The target is a glutaredoxin domain-containing protein from the TACK group.

Target sequence: MVTKVKLYVSPQCPRCEVLKKALNEMGVKYDVLDISESDVMADLVMKDIFLTETPALELGNRFFYAEDLFNGDKLLIDKLREILKSKEEG

Starting nanobody, numbered sequentially along the chain: EVQLVESGGGLVQPGGSLTLSCAASGFTISDYLMAWYRQAPGKKRELVAFIFPDGITFYMDSVKGRFTISRDNAKNSVYLQMNSLRAEDTAVYYCAAIDLRRRSRSWGQGTLVTVSS

Backbone model:
Amino acid sequence: MVTKVKLYVSPQCPRCEVLKKALNEMGVKYDVLDISESDVMADLVMKDIFLTETPALELGNRFFYAEDLFNGDKLLIDKLREILKSKEEG
Amino acid sequence: EVQLVESGGGLVQPGGSLTLSCAASGFTISDYLMAWYRQAPGKKRELVAFIFPDGITFYMDSVKGRFTISRDNAKNSVYLQMNSLRAEDTAVYYCAAIDLRRRSRSWGQGTLVTVSS
């Protein structure tokens, strides 16, 4: 069973573009969900996920916040690869 | 001290109406996502409705069209208008303030609503 990847973004988010580019280069398919849309934020609230910063990744029942993926503006590429490796092993 | 105090609960017949109030003190609700939850005997606490700082509202399907959440930032209060009440609406109702930035939730003590013939 392929775990769905959801990428949470906001308008004017340079780190979101960095993460998109990395995922695309790795050949990862993902859905983009914009937290400025009230329905997207409401769905997160229903899951007890409280989110103000983007980007964030949801892989199945695991959730990774911006501070899990970035050091400042710099993507933690090795951590991202490790996270995505776990997805493939599921 | 941060406090949320619910009021307005009571005994009501099926088909009746109640208005719940939640007064906040120790903080201002204007930047908070405010919510009503409920817990029926033997069940997990469940979300009922919530309202964003800008006034946009959301409802669980079980109460949509019957319940209305509102906020009055000037009175630092949140309300739940409950119409067409059913026996399955019987629960302790809790007001909650959600701090999206700290990823935390503050609870009131609850107010009991009993819907019974």

All structures and binding effects described here are computed rather than measured.

## Variant 1: four mutations in CDR3

The variant combining Leu100 to Phe, Arg103 to Asp, Ser104 to Val and Arg105 to Asn shows a large predicted loss in affinity relative to its parent, the starting nanobody. In the parent, Leu100 rests against target Phe50 and Thr52, and Ser104 grazes target Phe50. Arg103 lies against target Phe50 and Tyr65, hydrogen-bonds to the backbone of the former and forms a salt bridge with target Glu67. Arg105 pairs with target Asp48.

The variant cannot be placed reliably on the target. Removing both positive charges and putting an acid near Glu67 is plausibly unfavorable, although the mutations cannot be judged separately. The parent is kept.

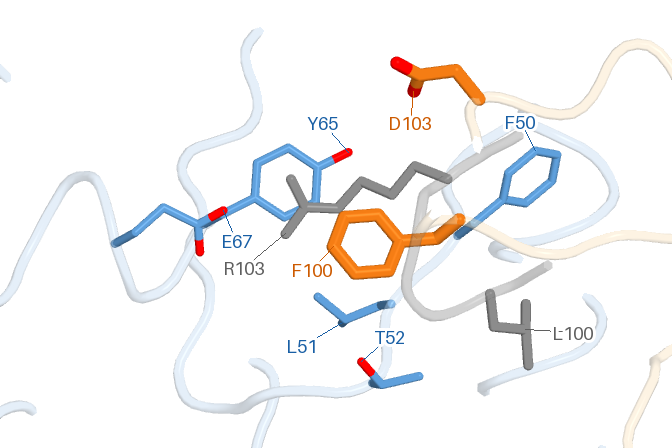
Leu100 to Phe and Arg103 to Asp are overlaid on the parent's pose, with old side chains in gray, new ones in orange and target Phe50, Leu51, Thr52, Tyr65 and Glu67 in blue. Throughout, dashed lines are the polar contacts of just the one model drawn; the text counts only contacts that most of the models share.

## Variant 2: position 58

The predicted effect of Phe58 to Leu on binding is negative. In the parent, this CDR2 ring sits against Ser38, Asp39 and Ala42 on a target helix. The variant's placement is uncertain, but the smaller, branched leucine probably covers this surface less well than a flat ring. Phe58 is retained.

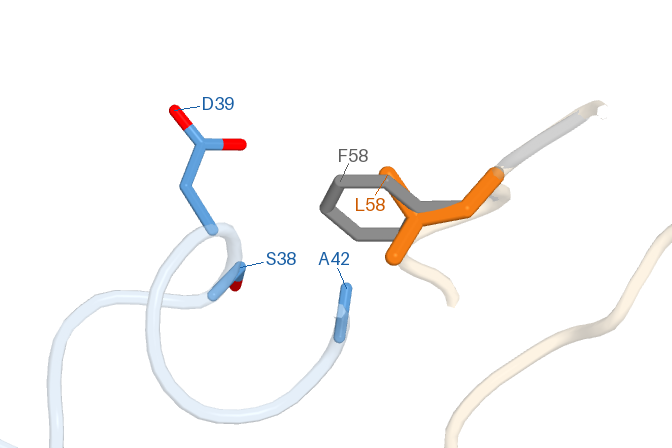
Phe58 to Leu is overlaid on the parent's pose beside target Ser38, Asp39 and Ala42.

## Variant 3: position 98

After Ile98 to Asp, the binder is expected to bind far more loosely. Ile98, in CDR3, makes a nonpolar contact with target Phe50, and no dependable binding geometry emerges for the variant. A carboxylate here would presumably shed water without finding a polar partner on the aromatic ring. The mutation is dropped.

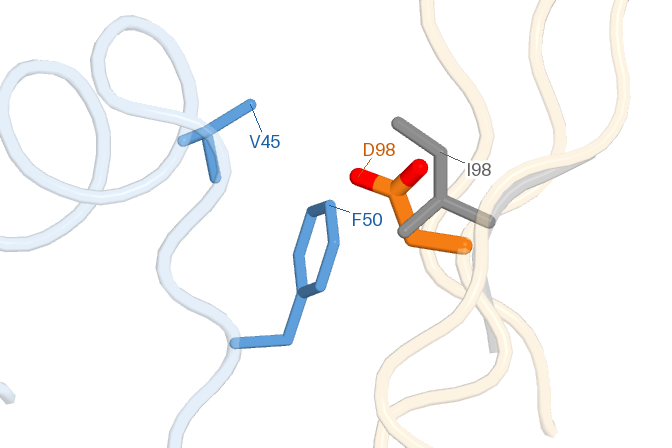
Ile98 to Asp is shown with target Val45 and Phe50.

## Variant 4: mutations across the CDRs

The variant carrying Leu33 to Tyr, Ile56 to Leu, Leu100 to Asn and Arg103 to Glu is predicted to bind much less tightly than the parent. Leu33 in CDR1 and Ile56 in CDR2 only brush target Val45 and Ser38, respectively, whereas Leu100 and Arg103 both engage target Phe50.

The new contacts are unresolved. Asparagine makes a nonpolar contact residue polar, and glutamate may repel target Glu67, but neither effect is isolated. The parent is unchanged.

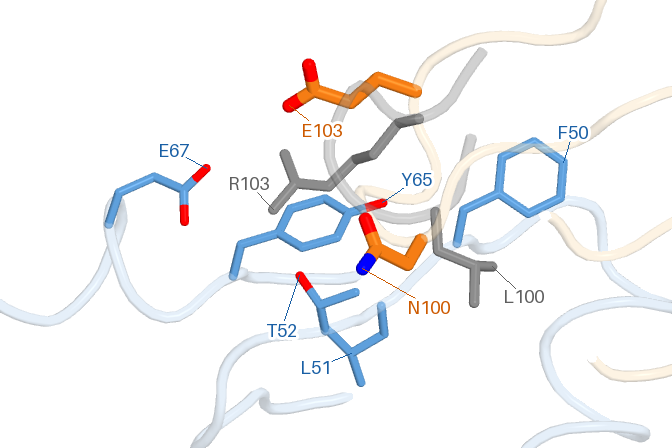
Arg103 to Glu and Leu100 to Asn are superposed on the parent's pose with target Phe50, Leu51, Thr52, Tyr65 and Glu67.

## Variant 5: position 100

Leu100 to Val in CDR3 is computed to weaken binding. Leucine reaches the target loop residues Phe50 and Thr52, while the valine variant has no well-defined position on the target. Valine is also hydrophobic but is shorter and branches nearer the backbone, which suggests that reach and shape matter here. Leu100 stays.

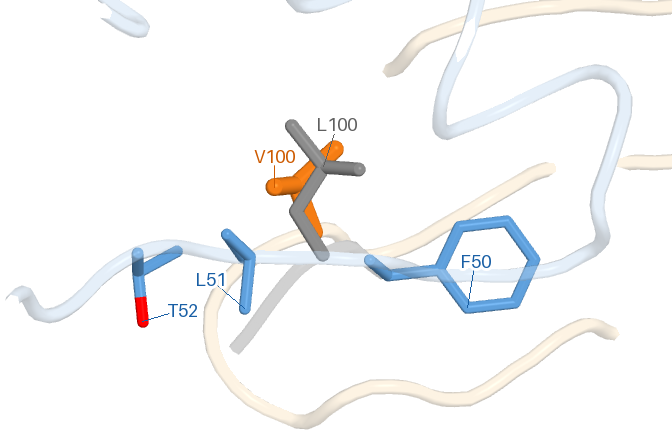
Leu100 to Val is shown with target Phe50, Leu51 and Thr52.

## Variant 6: positions 52, 98, 103 and 104

Modelling suggests that Phe52 to Tyr, Ile98 to Gly, Arg103 to Lys and Ser104 to Thr together leave affinity far lower than before. In the parent, Phe52 in CDR2 contacts target Met41, and the other three residues lie around target Phe50.

The modelled complex is too uncertain to show what replaces these contacts. Glycine removes the nonpolar side chain at 98, and lysine keeps the charge at 103 but lacks arginine's flat guanidinium group. Either could contribute, as could the other mutations. None is carried forward.

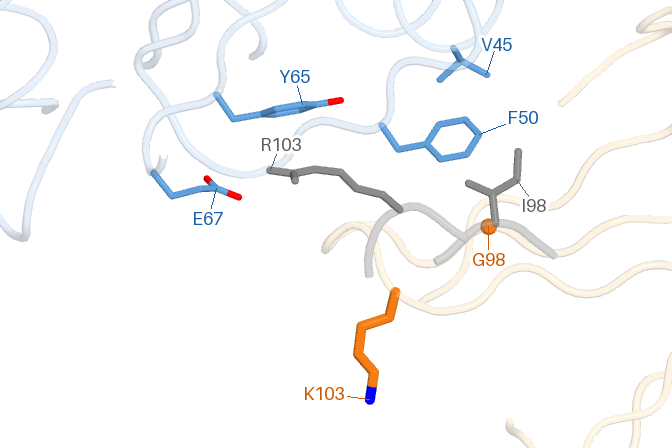
Arg103 to Lys and Ile98 to Gly are overlaid on the parent's pose with target Val45, Phe50, Tyr65 and Glu67.

## Variant 7: position 58

The Phe58 to Tyr variant shows a predicted gain in affinity. Tyrosine keeps the ring's contacts with target Ser38, Asp39 and Ala42, reaches Met46, and adds hydrogen bonds to the backbone and side chains of Ser38 and Asp39. Elsewhere, binder Phe52 gains contact with target Ala42, and binder Met60 with target Met46.

Taken with the leucine result, this suggests that the site favors an aromatic ring, with a hydroxyl suiting the polar end of the helix. This variant becomes the parent.

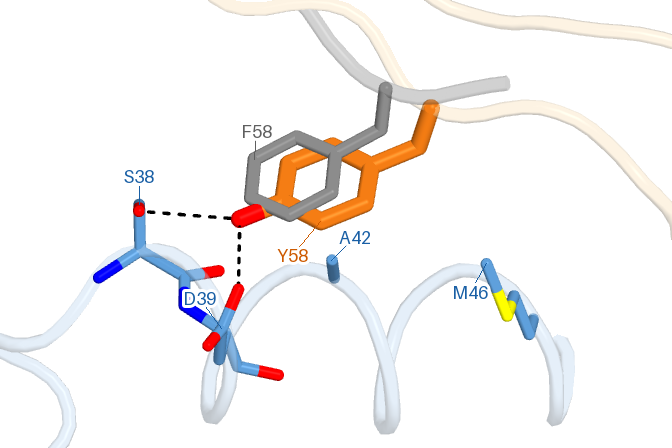
Phe58 to Tyr is shown with target Ser38, Asp39, Ala42 and Met46.

## Variant 8: position 52

The computed effect of Phe52 to Met on binding is strongly positive. Phenylalanine at this CDR2 position contacts target Met41 and Ala42, while methionine keeps only Met41. Binder Phe50 trades its contacts with target Val45 and Met46 for Met41, and Tyr58 loses its hydrogen bond to the backbone of target Ser38.

These contacts do not by themselves explain so large a gain. One possibility is that the flexible methionine lets CDR2 settle more comfortably around target Met41. The variant, carrying Met52 and Tyr58, becomes the parent.

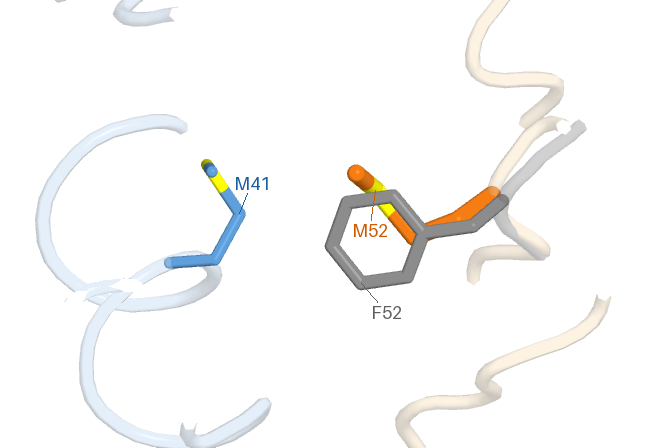
Phe52 to Met is shown beside target Met41, with the previous binder superposed on the new pose.

## Variant 9: positions 57, 58, 98 and 101

After Thr57 to Gly, Tyr58 to Asp, Ile98 to Tyr and Arg101 to Pro, the binder is predicted to bind far more loosely. In the current parent, Tyr58 lies against target Ala42 and Met46, and Ile98 against target Phe50. Thr57 and Arg101 only skim target Ser38 and Thr52, respectively.

No reliable arrangement is found for the variant. Exchanging the ring at 58 for an acid near target Asp39 is a plausible cost, though extra bulk at 98 or altered loop flexibility may also matter. The parent is kept.

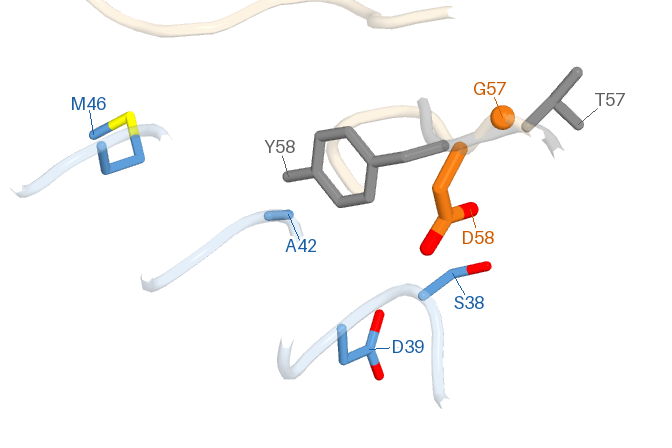
Tyr58 to Asp and Thr57 to Gly are shown with target Ser38, Asp39, Ala42 and Met46.

## Variant 10: position 101

The Arg101 to Thr variant is expected to bind about as tightly as the parent. Both residues make only glancing contact with target Thr52, so this CDR3 position appears to need neither arginine's length nor its charge. The parent retains Arg101.

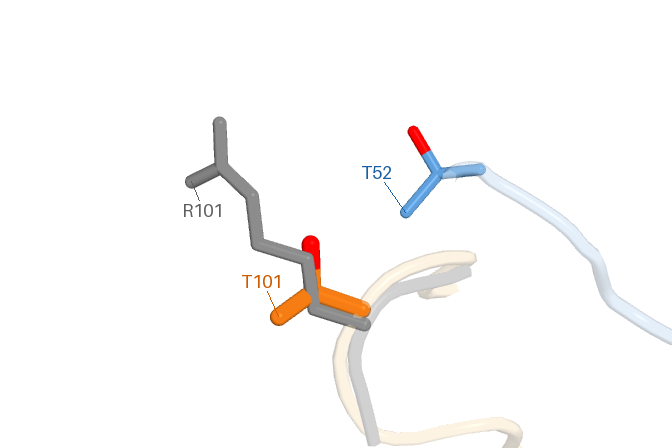
Arg101 to Thr is shown with target Thr52.

## Variant 11: position 50

Phe50 to Trp in the binder's CDR2 is predicted to weaken binding greatly. The parent's ring fits against target Met41 and Ala42, whereas the variant cannot be positioned with confidence. Because tryptophan is also aromatic, the likely difficulty is that its larger ring system does not fit against the helix. The mutation is not adopted.

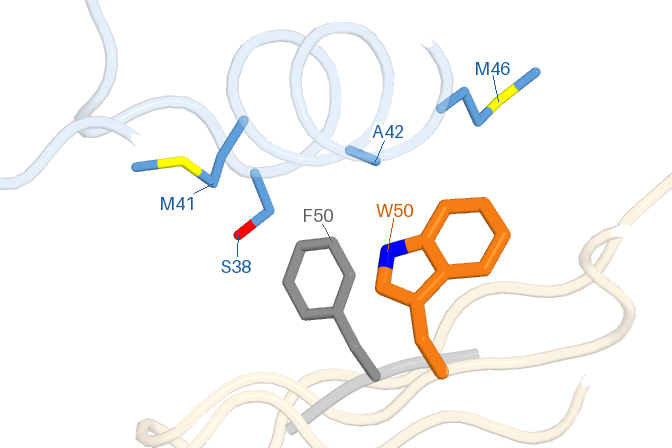
Binder Phe50 to Trp is shown with target Ser38, Met41, Ala42 and Met46.

## Variant 12: positions 50, 57, 98 and 100

Modelling suggests that binder Phe50 to Arg, Thr57 to Val, Ile98 to Met and Leu100 to Tyr leave affinity much lower than before. In the parent, binder Phe50 meets target Met41 and Ala42, Thr57 lies at the edge of target Ser38, and Ile98 and Leu100 contact target Phe50.

The variant's contacts cannot be assigned. Arginine would bring a charge to a nonpolar patch while the CDR3 mutations reshape another, so the loss may have several sources. The parent stands.

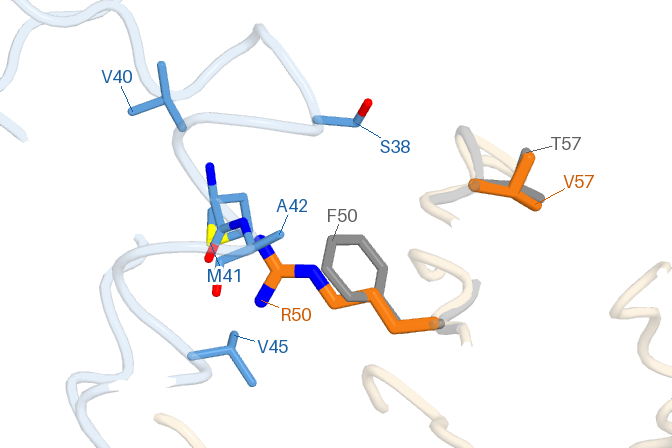
Binder Phe50 to Arg and Thr57 to Val are overlaid on the parent's pose with target Ser38, Val40, Met41, Ala42 and Val45.

## Variant 13: positions 52, 57, 58 and 101

The variant combining Met52 to Phe, Thr57 to Pro, Tyr58 to Asp and Arg101 to Ser shows a large computed loss in affinity. Residue 52 still contacts target Met41, and residue 101 still brushes target Thr52. Pro57 loses threonine's light contact with target Ser38, and Asp58 keeps target Ala42 but gives up Met46.

Reversing the favorable mutation of variant 8 and removing the ring at 58 probably both contribute, although their shares are unknown. These mutations are discarded.

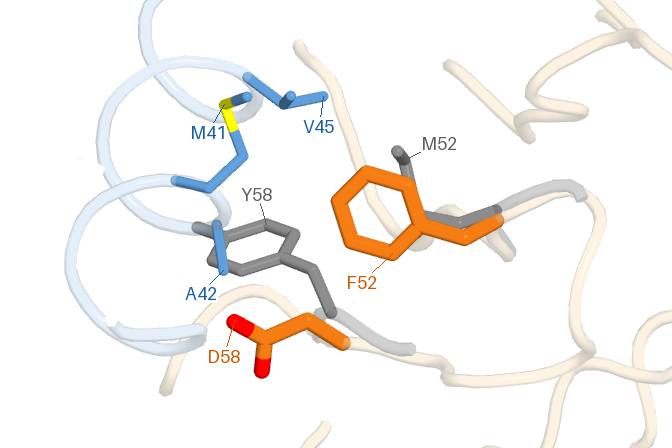
Tyr58 to Asp and Met52 to Phe are shown with target Met41, Ala42 and Val45, with the parent superposed on the new pose.

## Variant 14: position 98

The predicted effect of Ile98 to Asn on binding is strongly negative. Asparagine contacts target Phe50, as isoleucine does. Leu100 also gains contact with target Thr52, and Arg105 a hydrogen bond to the backbone of target Val45, so the contacts do not account for the loss.

Since neutral asparagine and charged aspartate both fare badly, the likely cost is replacing a nonpolar side chain with a polar one beside the target's ring. Ile98 is retained.

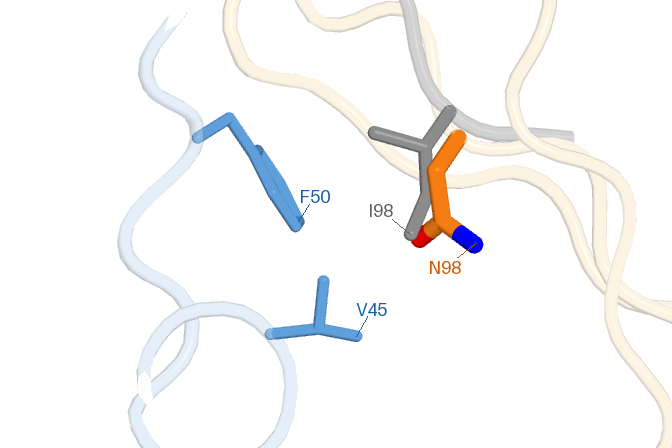
Ile98 to Asn is shown with target Val45 and Phe50.

## Variant 15: position 103

After Arg103 to Val, the binder is expected to bind much more loosely. The parent's arginine runs along target Phe50 and Tyr65 and pairs with Glu67. The variant's geometry is uncertain, but a short, uncharged valine cannot form that salt bridge and probably cannot span both rings. This single mutation supports a role for Arg103 that variants 1, 4 and 6 could only suggest. The parent is kept.

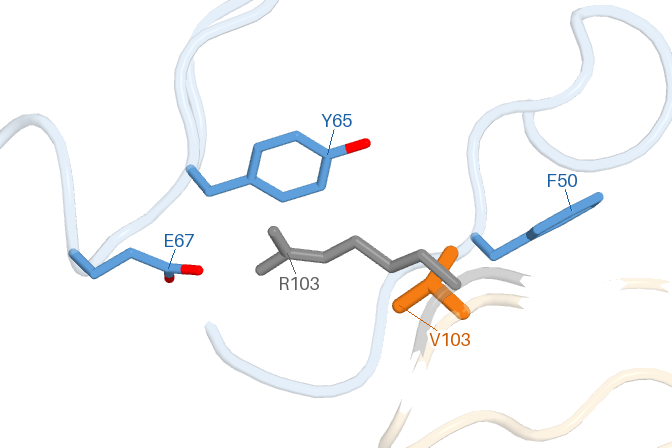
Arg103 to Val is overlaid on the parent's pose with target Phe50, Tyr65 and Glu67.

## Variant 16: positions 29, 56, 57 and 104

The variant carrying Ile29 to Val, Ile56 to Gly, Thr57 to Ile and Ser104 to Glu is predicted to bind more tightly than the parent. Residue 29 in CDR1 has no persistent target contact in either form, and residue 104 only grazes target Phe50 in both. Ile56 brushes target Ser36 and Ser38, and Gly56 only Ser38.

The clearest change is at 57, where a marginal contact becomes a hydrogen bond from the binder's backbone to target Ser38. The neighboring glycine may allow CDR2 to adopt this geometry, but no single mutation can be credited. All four are carried forward.

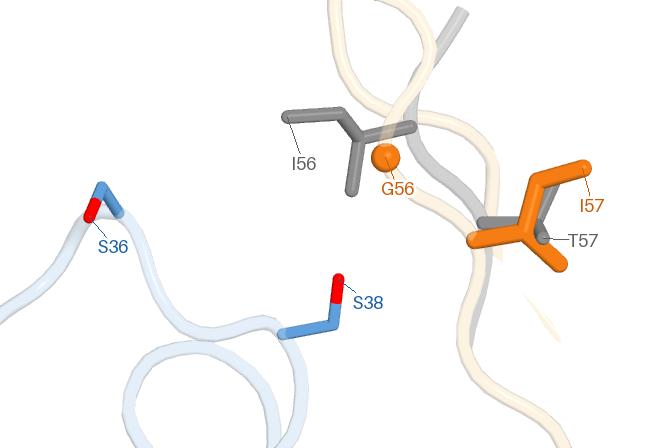
Ile56 to Gly and Thr57 to Ile are shown with target Ser36 and Ser38.

## Final design and target preferences

Variant 16 is the best design overall, with a confidently modelled interface and much stronger predicted binding than the starting nanobody. It carries Ile29 to Val, Phe52 to Met, Ile56 to Gly, Thr57 to Ile, Phe58 to Tyr and Ser104 to Glu.

Final sequence: EVQLVESGGGLVQPGGSLTLSCAASGFTVSDYLMAWYRQAPGKKRELVAFIMPDGGIYYMDSVKGRFTISRDNAKNSVYLQMNSLRAEDTAVYYCAAIDLRRRERSWGQGTLVTVSS

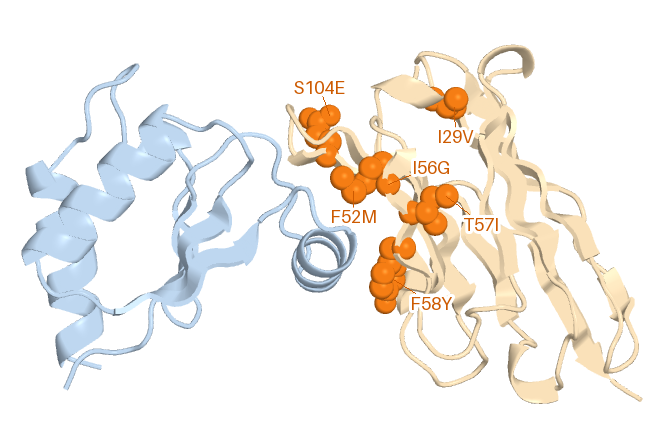
The final complex is shown with the target in pale blue, the binder in pale orange and the side chains that differ from the start as orange spheres.

The predictions favor a binder that covers two largely nonpolar patches and meets the polar groups at their edges. On the target helix from Ser38 to Met46, they favor phenylalanine at binder position 50, flexible methionine at 52 and tyrosine at 58. Framework Leu47 contacts target Met46 but is never varied. A backbone hydrogen bond from residue 57 to target Ser38 accompanies a further predicted gain.

Around target Phe50, the predictions favor nonpolar isoleucine at binder position 98, the reach of leucine at 100 and arginine at 103, which pairs with target Glu67. Arg105 complements target Asp48, although it is never mutated alone, and peripheral position 101 tolerates threonine.

The changes to avoid, on these predictions, are tryptophan at binder position 50, loss of the ring at 58, small polar or acidic residues at 98, shortening to valine at 100 and removal of the arginine at 103.